Engineer: What is the target, and where is the site?

Analyst: It is a DUF4365 domain-containing protein from Fructilactobacillus cliffordii, possibly just one domain. The site is mostly helical, with some strand and loop residues. Every structure and binding effect here is computed rather than measured.

Engineer: The target sequence is: MTKTNDTRDLERRLWNYTHSGVGHAYGCFEVTIGVSVYNSKRQIVDFLSYYKNDFRAYEIKVTLADLNSKNSLSLVGDFNYLVLTKELWDKIEKMKQKPEALFYAGVMIPKDDDTLQCVRKSGHPTVTFGKKALLMESMVRSMDRELNKTYREKMYDEI

The starting 78-residue minibinder is: MDEKEELREERKKEIDEAMKPANKIFDKAMSLISELYLMAKENNDEEALEIAERLKERLQKKFEKVMKFLKELMEKLS

This is the structural model for those sequences.
Amino acid sequence: MTKTNDTRDLERRLWNYTHSGVGHAYGCFEVTIGVSVYNSKRQIVDFLSYYKNDFRAYEIKVTLADLNSKNSLSLVGDFNYLVLTKELWDKIEKMKQKPEALFYAGVMIPKDDDTLQCVRKSGHPTVTFGKKALLMESMVRSMDRELNKTYREKMYDEI
Amino acid sequence: MDEKEELREERKKEIDEAMKPANKIFDKAMSLISELYLMAKENNDEEALEIAERLKERLQKKFEKVMKFLKELMEKLS
């Protein structure tokens, strides 16, 4: 299934947000966290960033059905966020009973400057050193895949 | 310069532009491996140190292979 324009817009804004602040955040899309003593099930994090010893996990949701699905959140980071469209957030704010995901994650929505703004703070769960090492390794593996993709694209284009 | 030679020069520019993102990815990944190394040392975790060293070696080898391929391709277009 191909990504929607809303999903692509949120991904672009997320990249801009994580790379426009103070410091130099490291960020990767589609980070696979394998099963280990530190992680009981295989998860794919939509976007994972690292900055000054903190991991931030982001999950993009553009529909309420997706937001309410089981296993919709990875919750692997020191801070965890939903990244929503403005339209979806406005809908949620009008609901009498809020989605369960809001008990576990903060919320980011589009901002005027092609980035994101935080409209709900994340909690700060404890992330053990073993888990942080796993997250770091997972990000490096994601970067390795991107390097390999660049190589394969040029290899096949040459013929 | 004829049309055939102009196409070769355009292809050379495309290959050179591919090297920039490869360098960026490599630099970012090496920086992150350095962070993992420091975290592992701080926690006296020998297994994490070995992981960091293995990731570094694998990434360096892959980067060298990618850059060698692109440079050799550039030379063939000369």

L32W: keep or toss, binding-wise?

Analyst: Toss; predicted binding worsens. Leu32, in the binder's first helix, nestles among target Tyr26, Tyr50, Met136, Met139, Val140 and Met143. Tryptophan yields no reliable pose, probably because it overfills this hydrophobic pocket.

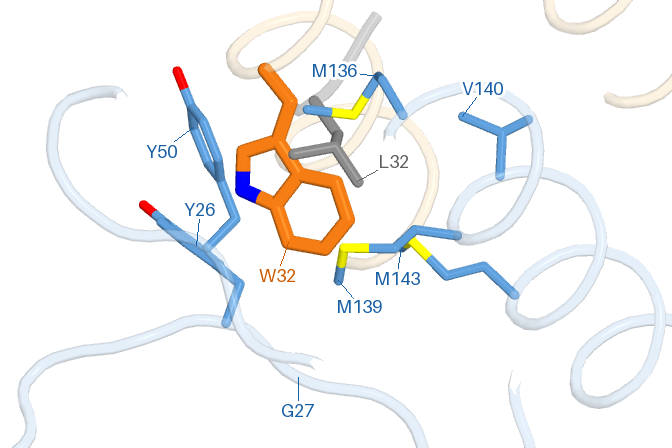
L32W near target Tyr26, Tyr50, Met136 and Met143, with the old side chain gray, the new one orange and target residues blue. Here and below, any dashes link polar atoms that lie close in one sampled model; a bond that most other predictions lack is treated as absent in the text.

Engineer: Does L73I weaken or strengthen the grip?

Analyst: Neither; the predicted grip is essentially unchanged. Leu73, in the second helix, rests against target Glu158, which isoleucine only grazes. That contact seems to matter little, and Leu73 stays.

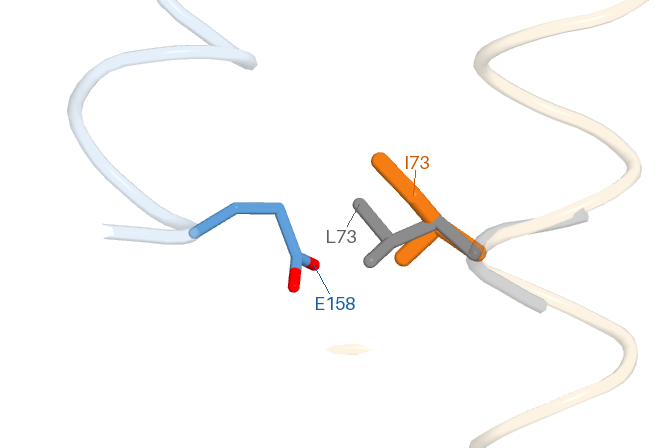
L73I beside target Glu158.

Engineer: Predict the consequence of V66S for target engagement.

Analyst: Probably far stronger engagement, making this the running best. Valine in the second helix touches target Tyr151; serine also reaches Met155. Binder Met19 and Ala22 gain contacts with Tyr151, and Ala22 with Thr150, although Glu35 loses its hydrogen bond to target Tyr50. The smaller side chain may let both helices settle around Tyr151.

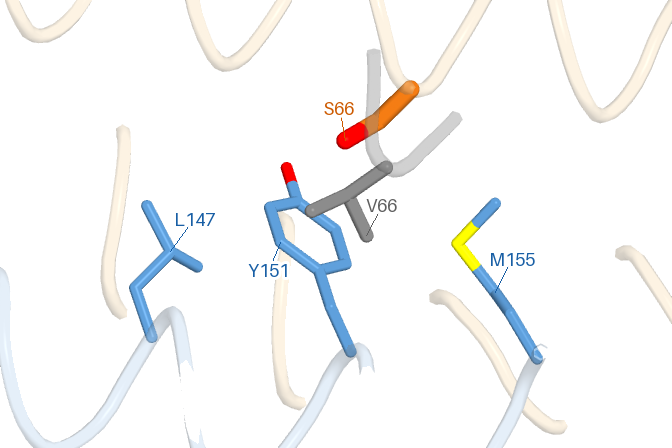
V66S with target Leu147, Tyr151 and Met155.

Engineer: What is your best estimate for K62R?

Analyst: It weakens binding, by this estimate, so Lys62 stays. Both side chains form a salt bridge with target Asp144 and a hydrogen bond with Asn148, but arginine loses the contact with Tyr151. Its broader tip may fit less well.

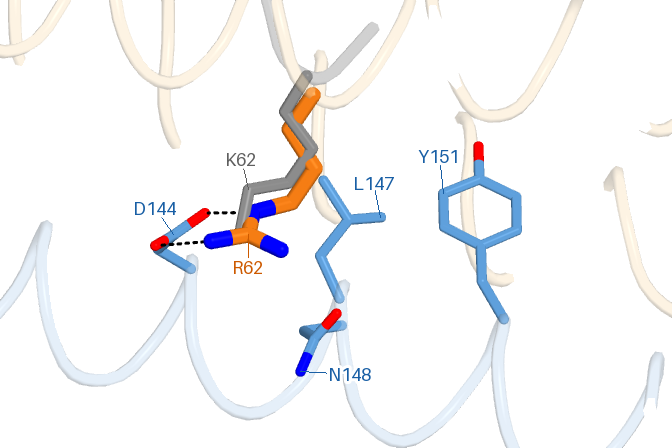
K62R with target Asp144, Leu147, Asn148 and Tyr151.

Engineer: K28E+L32I+I51L: keep or toss?

Analyst: Either; predicted binding is about the same, so the running best stands. Glu28 adds hydrogen bonds to target His19 and the Gly27 backbone, while Ile32 loses target Tyr50 and binder Ser31 loses its hydrogen bond to Tyr26. Position 51 still touches target Glu137. Gains and losses may cancel.

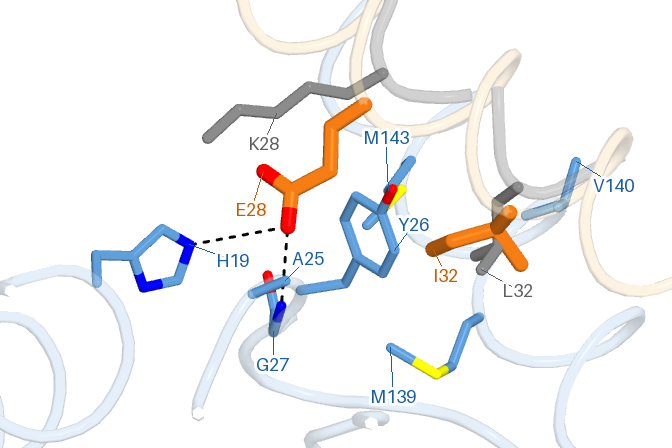
L32I and K28E near target His19, Tyr26, Gly27 and Met143.

Engineer: Does M39F loosen or tighten the grip?

Analyst: It is predicted to loosen it, so Met39 stays. This first-helix methionine lies against target Phe129 and Met136. Phenylalanine adds Lys132, but binder Leu32 loses Met136. The rigid ring may disturb neighbouring packing.

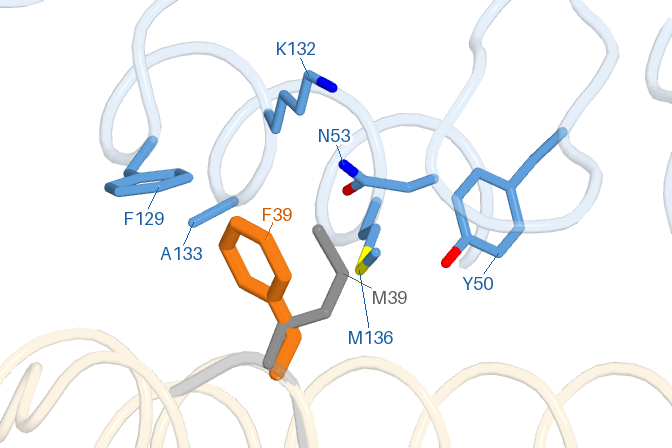
M39F with target Phe129, Lys132 and Met136.

Engineer: Predict the consequence of K28E alone.

Analyst: Probably no change in engagement, and it is not adopted. Lysine skims target His19, Tyr26 and Met143; glutamate skims only the last two. Neither charge finds a firm partner.

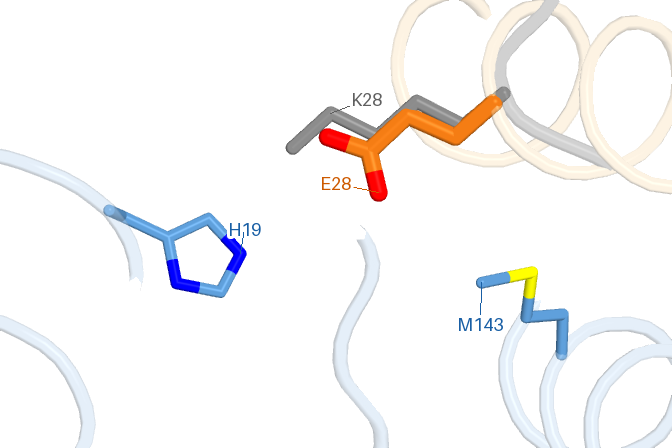
K28E near target His19 and Met143.

Engineer: Does E35W strengthen, weaken or preserve binding?

Analyst: It weakens it greatly, by this estimate, and is dropped. Glu35 in the first helix leans on target Tyr50. With tryptophan there is no dependable pose, suggesting too little room for the ring.

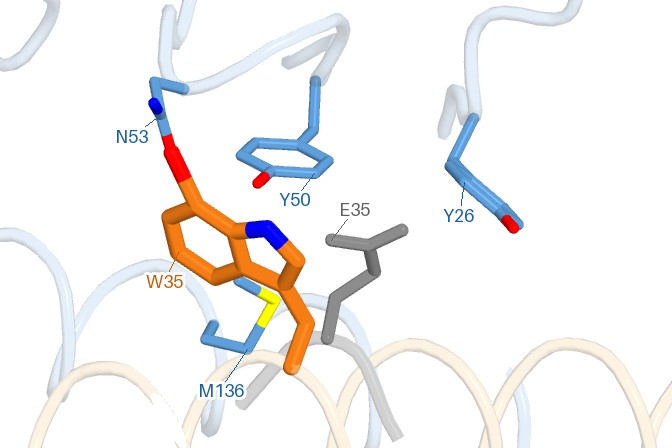
E35W near target Tyr26, Tyr50, Asn53 and Met136.

Engineer: M39T: keep or toss?

Analyst: Toss; predicted binding is far worse, with no trustworthy pose. Short, branched threonine may fail to reach target Phe129 and Met136, and it suits helices poorly. Since phenylalanine also falls short, methionine's length and flexibility both seem useful.

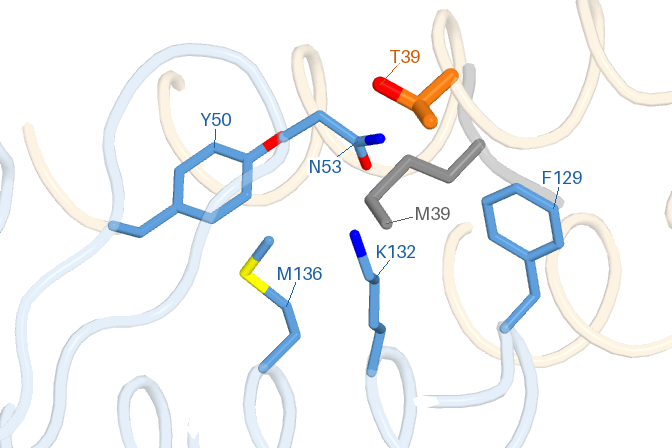
M39T near target Phe129, Lys132 and Met136.

Engineer: Does F69Y weaken or strengthen the grip?

Analyst: Neither, as modelled, so Phe69 stays. From the second helix it contacts target Met155, Tyr156 and Ile159. Tyrosine gives up Ile159 for a hydrogen bond to the Met155 backbone, apparently an even trade.

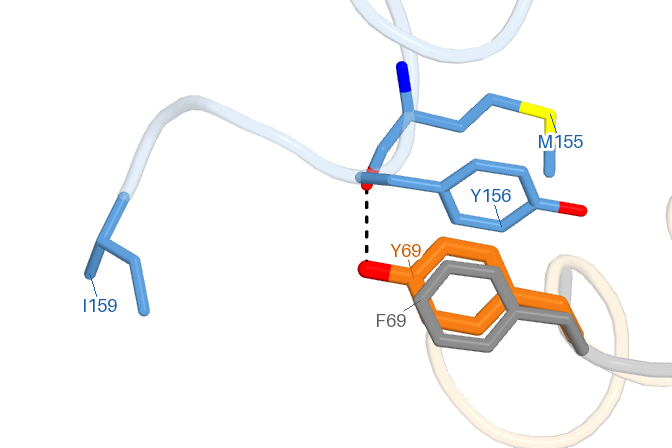
F69Y with target Met155, Tyr156 and Ile159.

Engineer: What do you predict for L70Y?

Analyst: Probably stronger engagement, and it becomes the running best. Leucine and tyrosine both only brush target Met155, so direct contact does not explain it. Binder Ser66 gains a hydrogen bond to target Tyr151, hinting at an indirect effect.

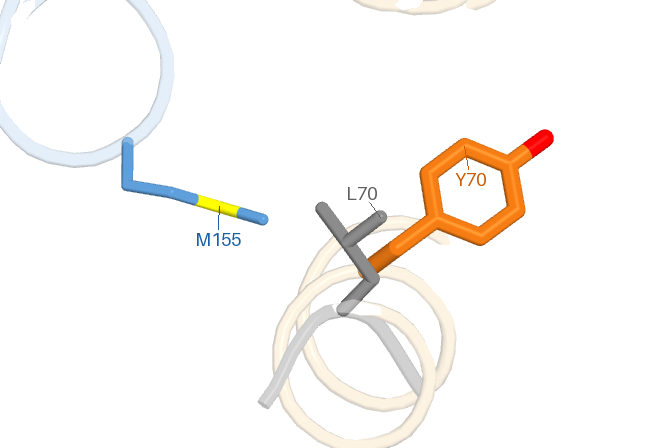
L70Y beside target Met155.

Engineer: What is your best estimate for I25V+S31A+L59M?

Analyst: It preserves binding, by this estimate, and the running best stands. Val25 keeps target Met143, Glu146 and Leu147, and Met59 keeps Asp144. Ala31 cannot hydrogen-bond to target Tyr26, and binder Ser66 loses its bond too, but Glu35 regains one to target Tyr50, perhaps compensating.

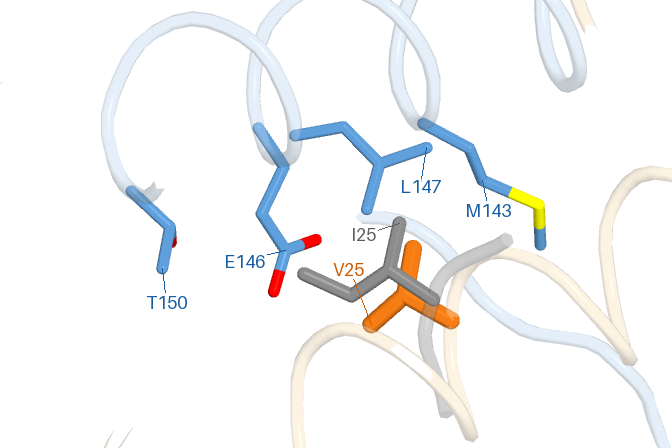
I25V with target Met143, Glu146, Leu147 and Thr150.

Engineer: A18L: keep or toss?

Analyst: Either; predicted binding is unaffected, so Ala18 stays. Both residues touch only target Lys154 from the first helix, and the extra bulk finds no new partner.

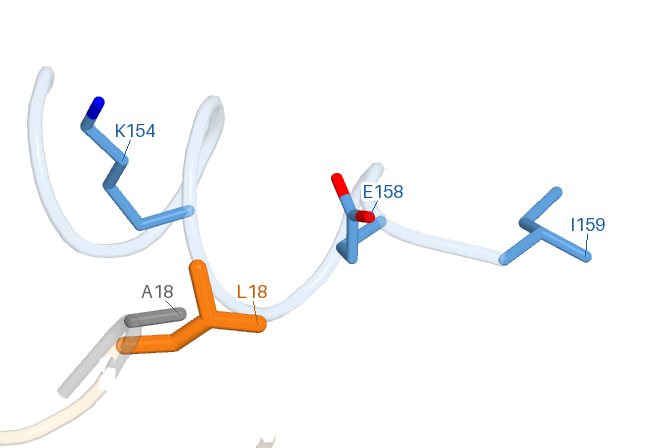
A18L near target Lys154, Glu158 and Ile159.

Engineer: Does A22L+K28V+L36W loosen or tighten the grip?

Analyst: It is predicted to loosen it greatly, and is discarded. The binder takes a different pose: position 22 moves from target Thr150 and Tyr151 to Asp144, position 28 to Tyr50, and position 36 from Ala133 and Met136 to Phe129 and Gly130. Crowding at 22 or 36 is plausible, but no single substitution can be blamed.

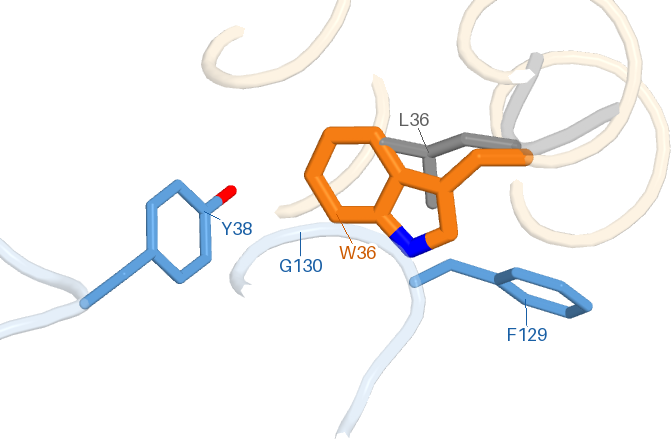
L36W near target Tyr38, Phe129 and Gly130, with the old binder laid onto the new pose.

Engineer: Predict the consequence of S31H+I51L+R58M.

Analyst: Probably stronger engagement, giving a new running best. His31 keeps the hydrogen bond to target Tyr26, and Leu51 the contact with Glu137. Met58 gives up a salt bridge to target Asp144 but still touches it, and removes a positive charge near Arg141. Binder Glu35 also recovers its hydrogen bond to target Tyr50. Less repulsion may help, though the three substitutions share the credit.

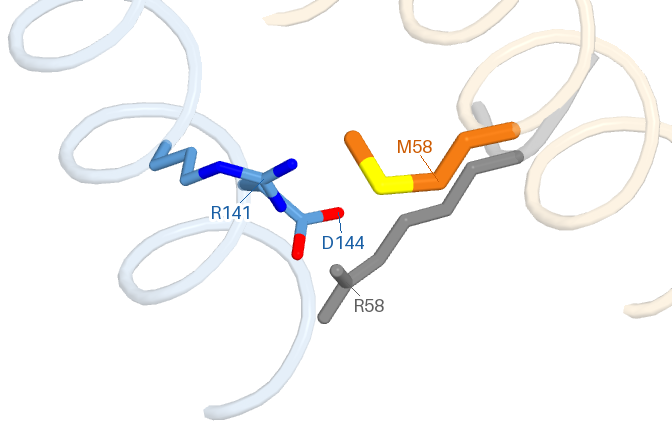
R58M with target Arg141 and Asp144.

Engineer: Does E35D strengthen, weaken or preserve binding?

Analyst: It preserves it, by this estimate, and Glu35 stays. Aspartate keeps both the packing and the hydrogen bond with target Tyr50, so the shorter acid seems sufficient.

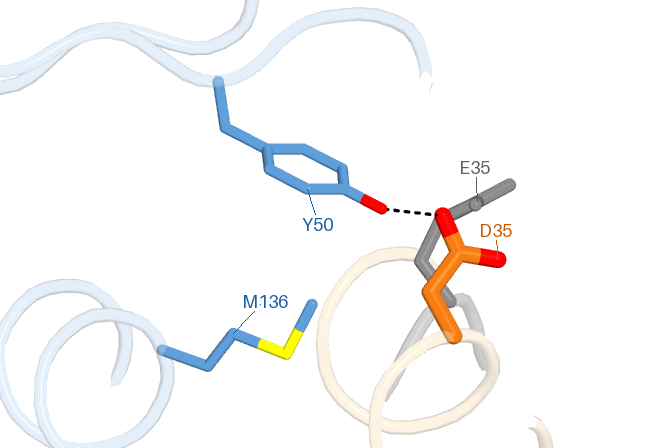
E35D with target Tyr50 and Met136.

Engineer: K28E on this running best: keep or toss?

Analyst: Either; predicted binding is unaffected, so Lys28 stays. Both side chains lie against target Tyr26 and Met143, again suggesting that charge matters little here.

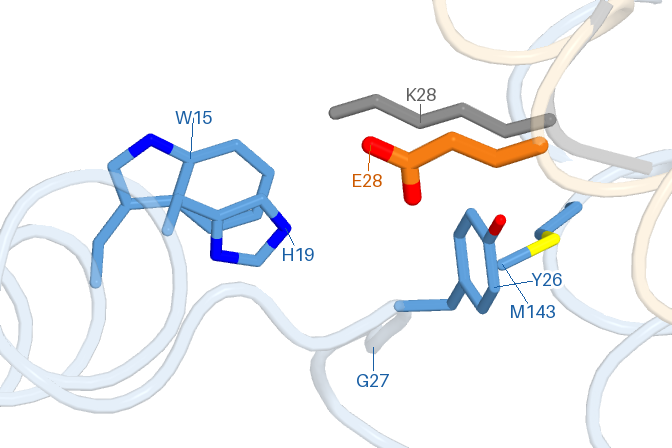
K28E near target His19, Tyr26 and Met143.

Engineer: Which design is best overall?

Analyst: The one carrying S31H+I51L+R58M+V66S+L70Y. It is predicted to bind far better than the start, with a confidently modelled interface.

Its sequence is: MDEKEELREERKKEIDEAMKPANKIFDKAMHLISELYLMAKENNDEEALELAERLKEMLQKKFEKSMKFYKELMEKLS

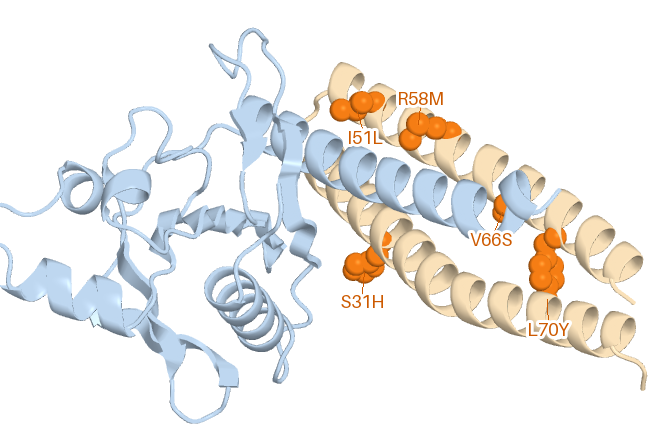
The final complex, with the target pale blue, the binder pale orange and side chains that differ from the start as orange spheres.

Engineer: What does this target want from a binder?

Analyst: The predictions favor two helices with closely fitted side chains. On the first, they favor medium-sized aliphatic residues at 25, 32 and 36 against the target surface from Ala133 to Leu147, flexible methionine at 39 against target Phe129, and an acid at 35 beside target Tyr50.

On the second, they favor lysine at 62 for target Asp144 and Asn148, small serine at 66 beside Tyr151, and aromatic residues at 69 and 70 near Met155. Neutral methionine at 58, near target Arg141, is favored only in combination with binder His31 and Leu51.

Binder positions 18, 28 and 73 tolerate the substitutions tried. The predictions argue against tryptophan at 32 or 35, phenylalanine or threonine at 39, arginine at 62, and the A22L+K28V+L36W combination.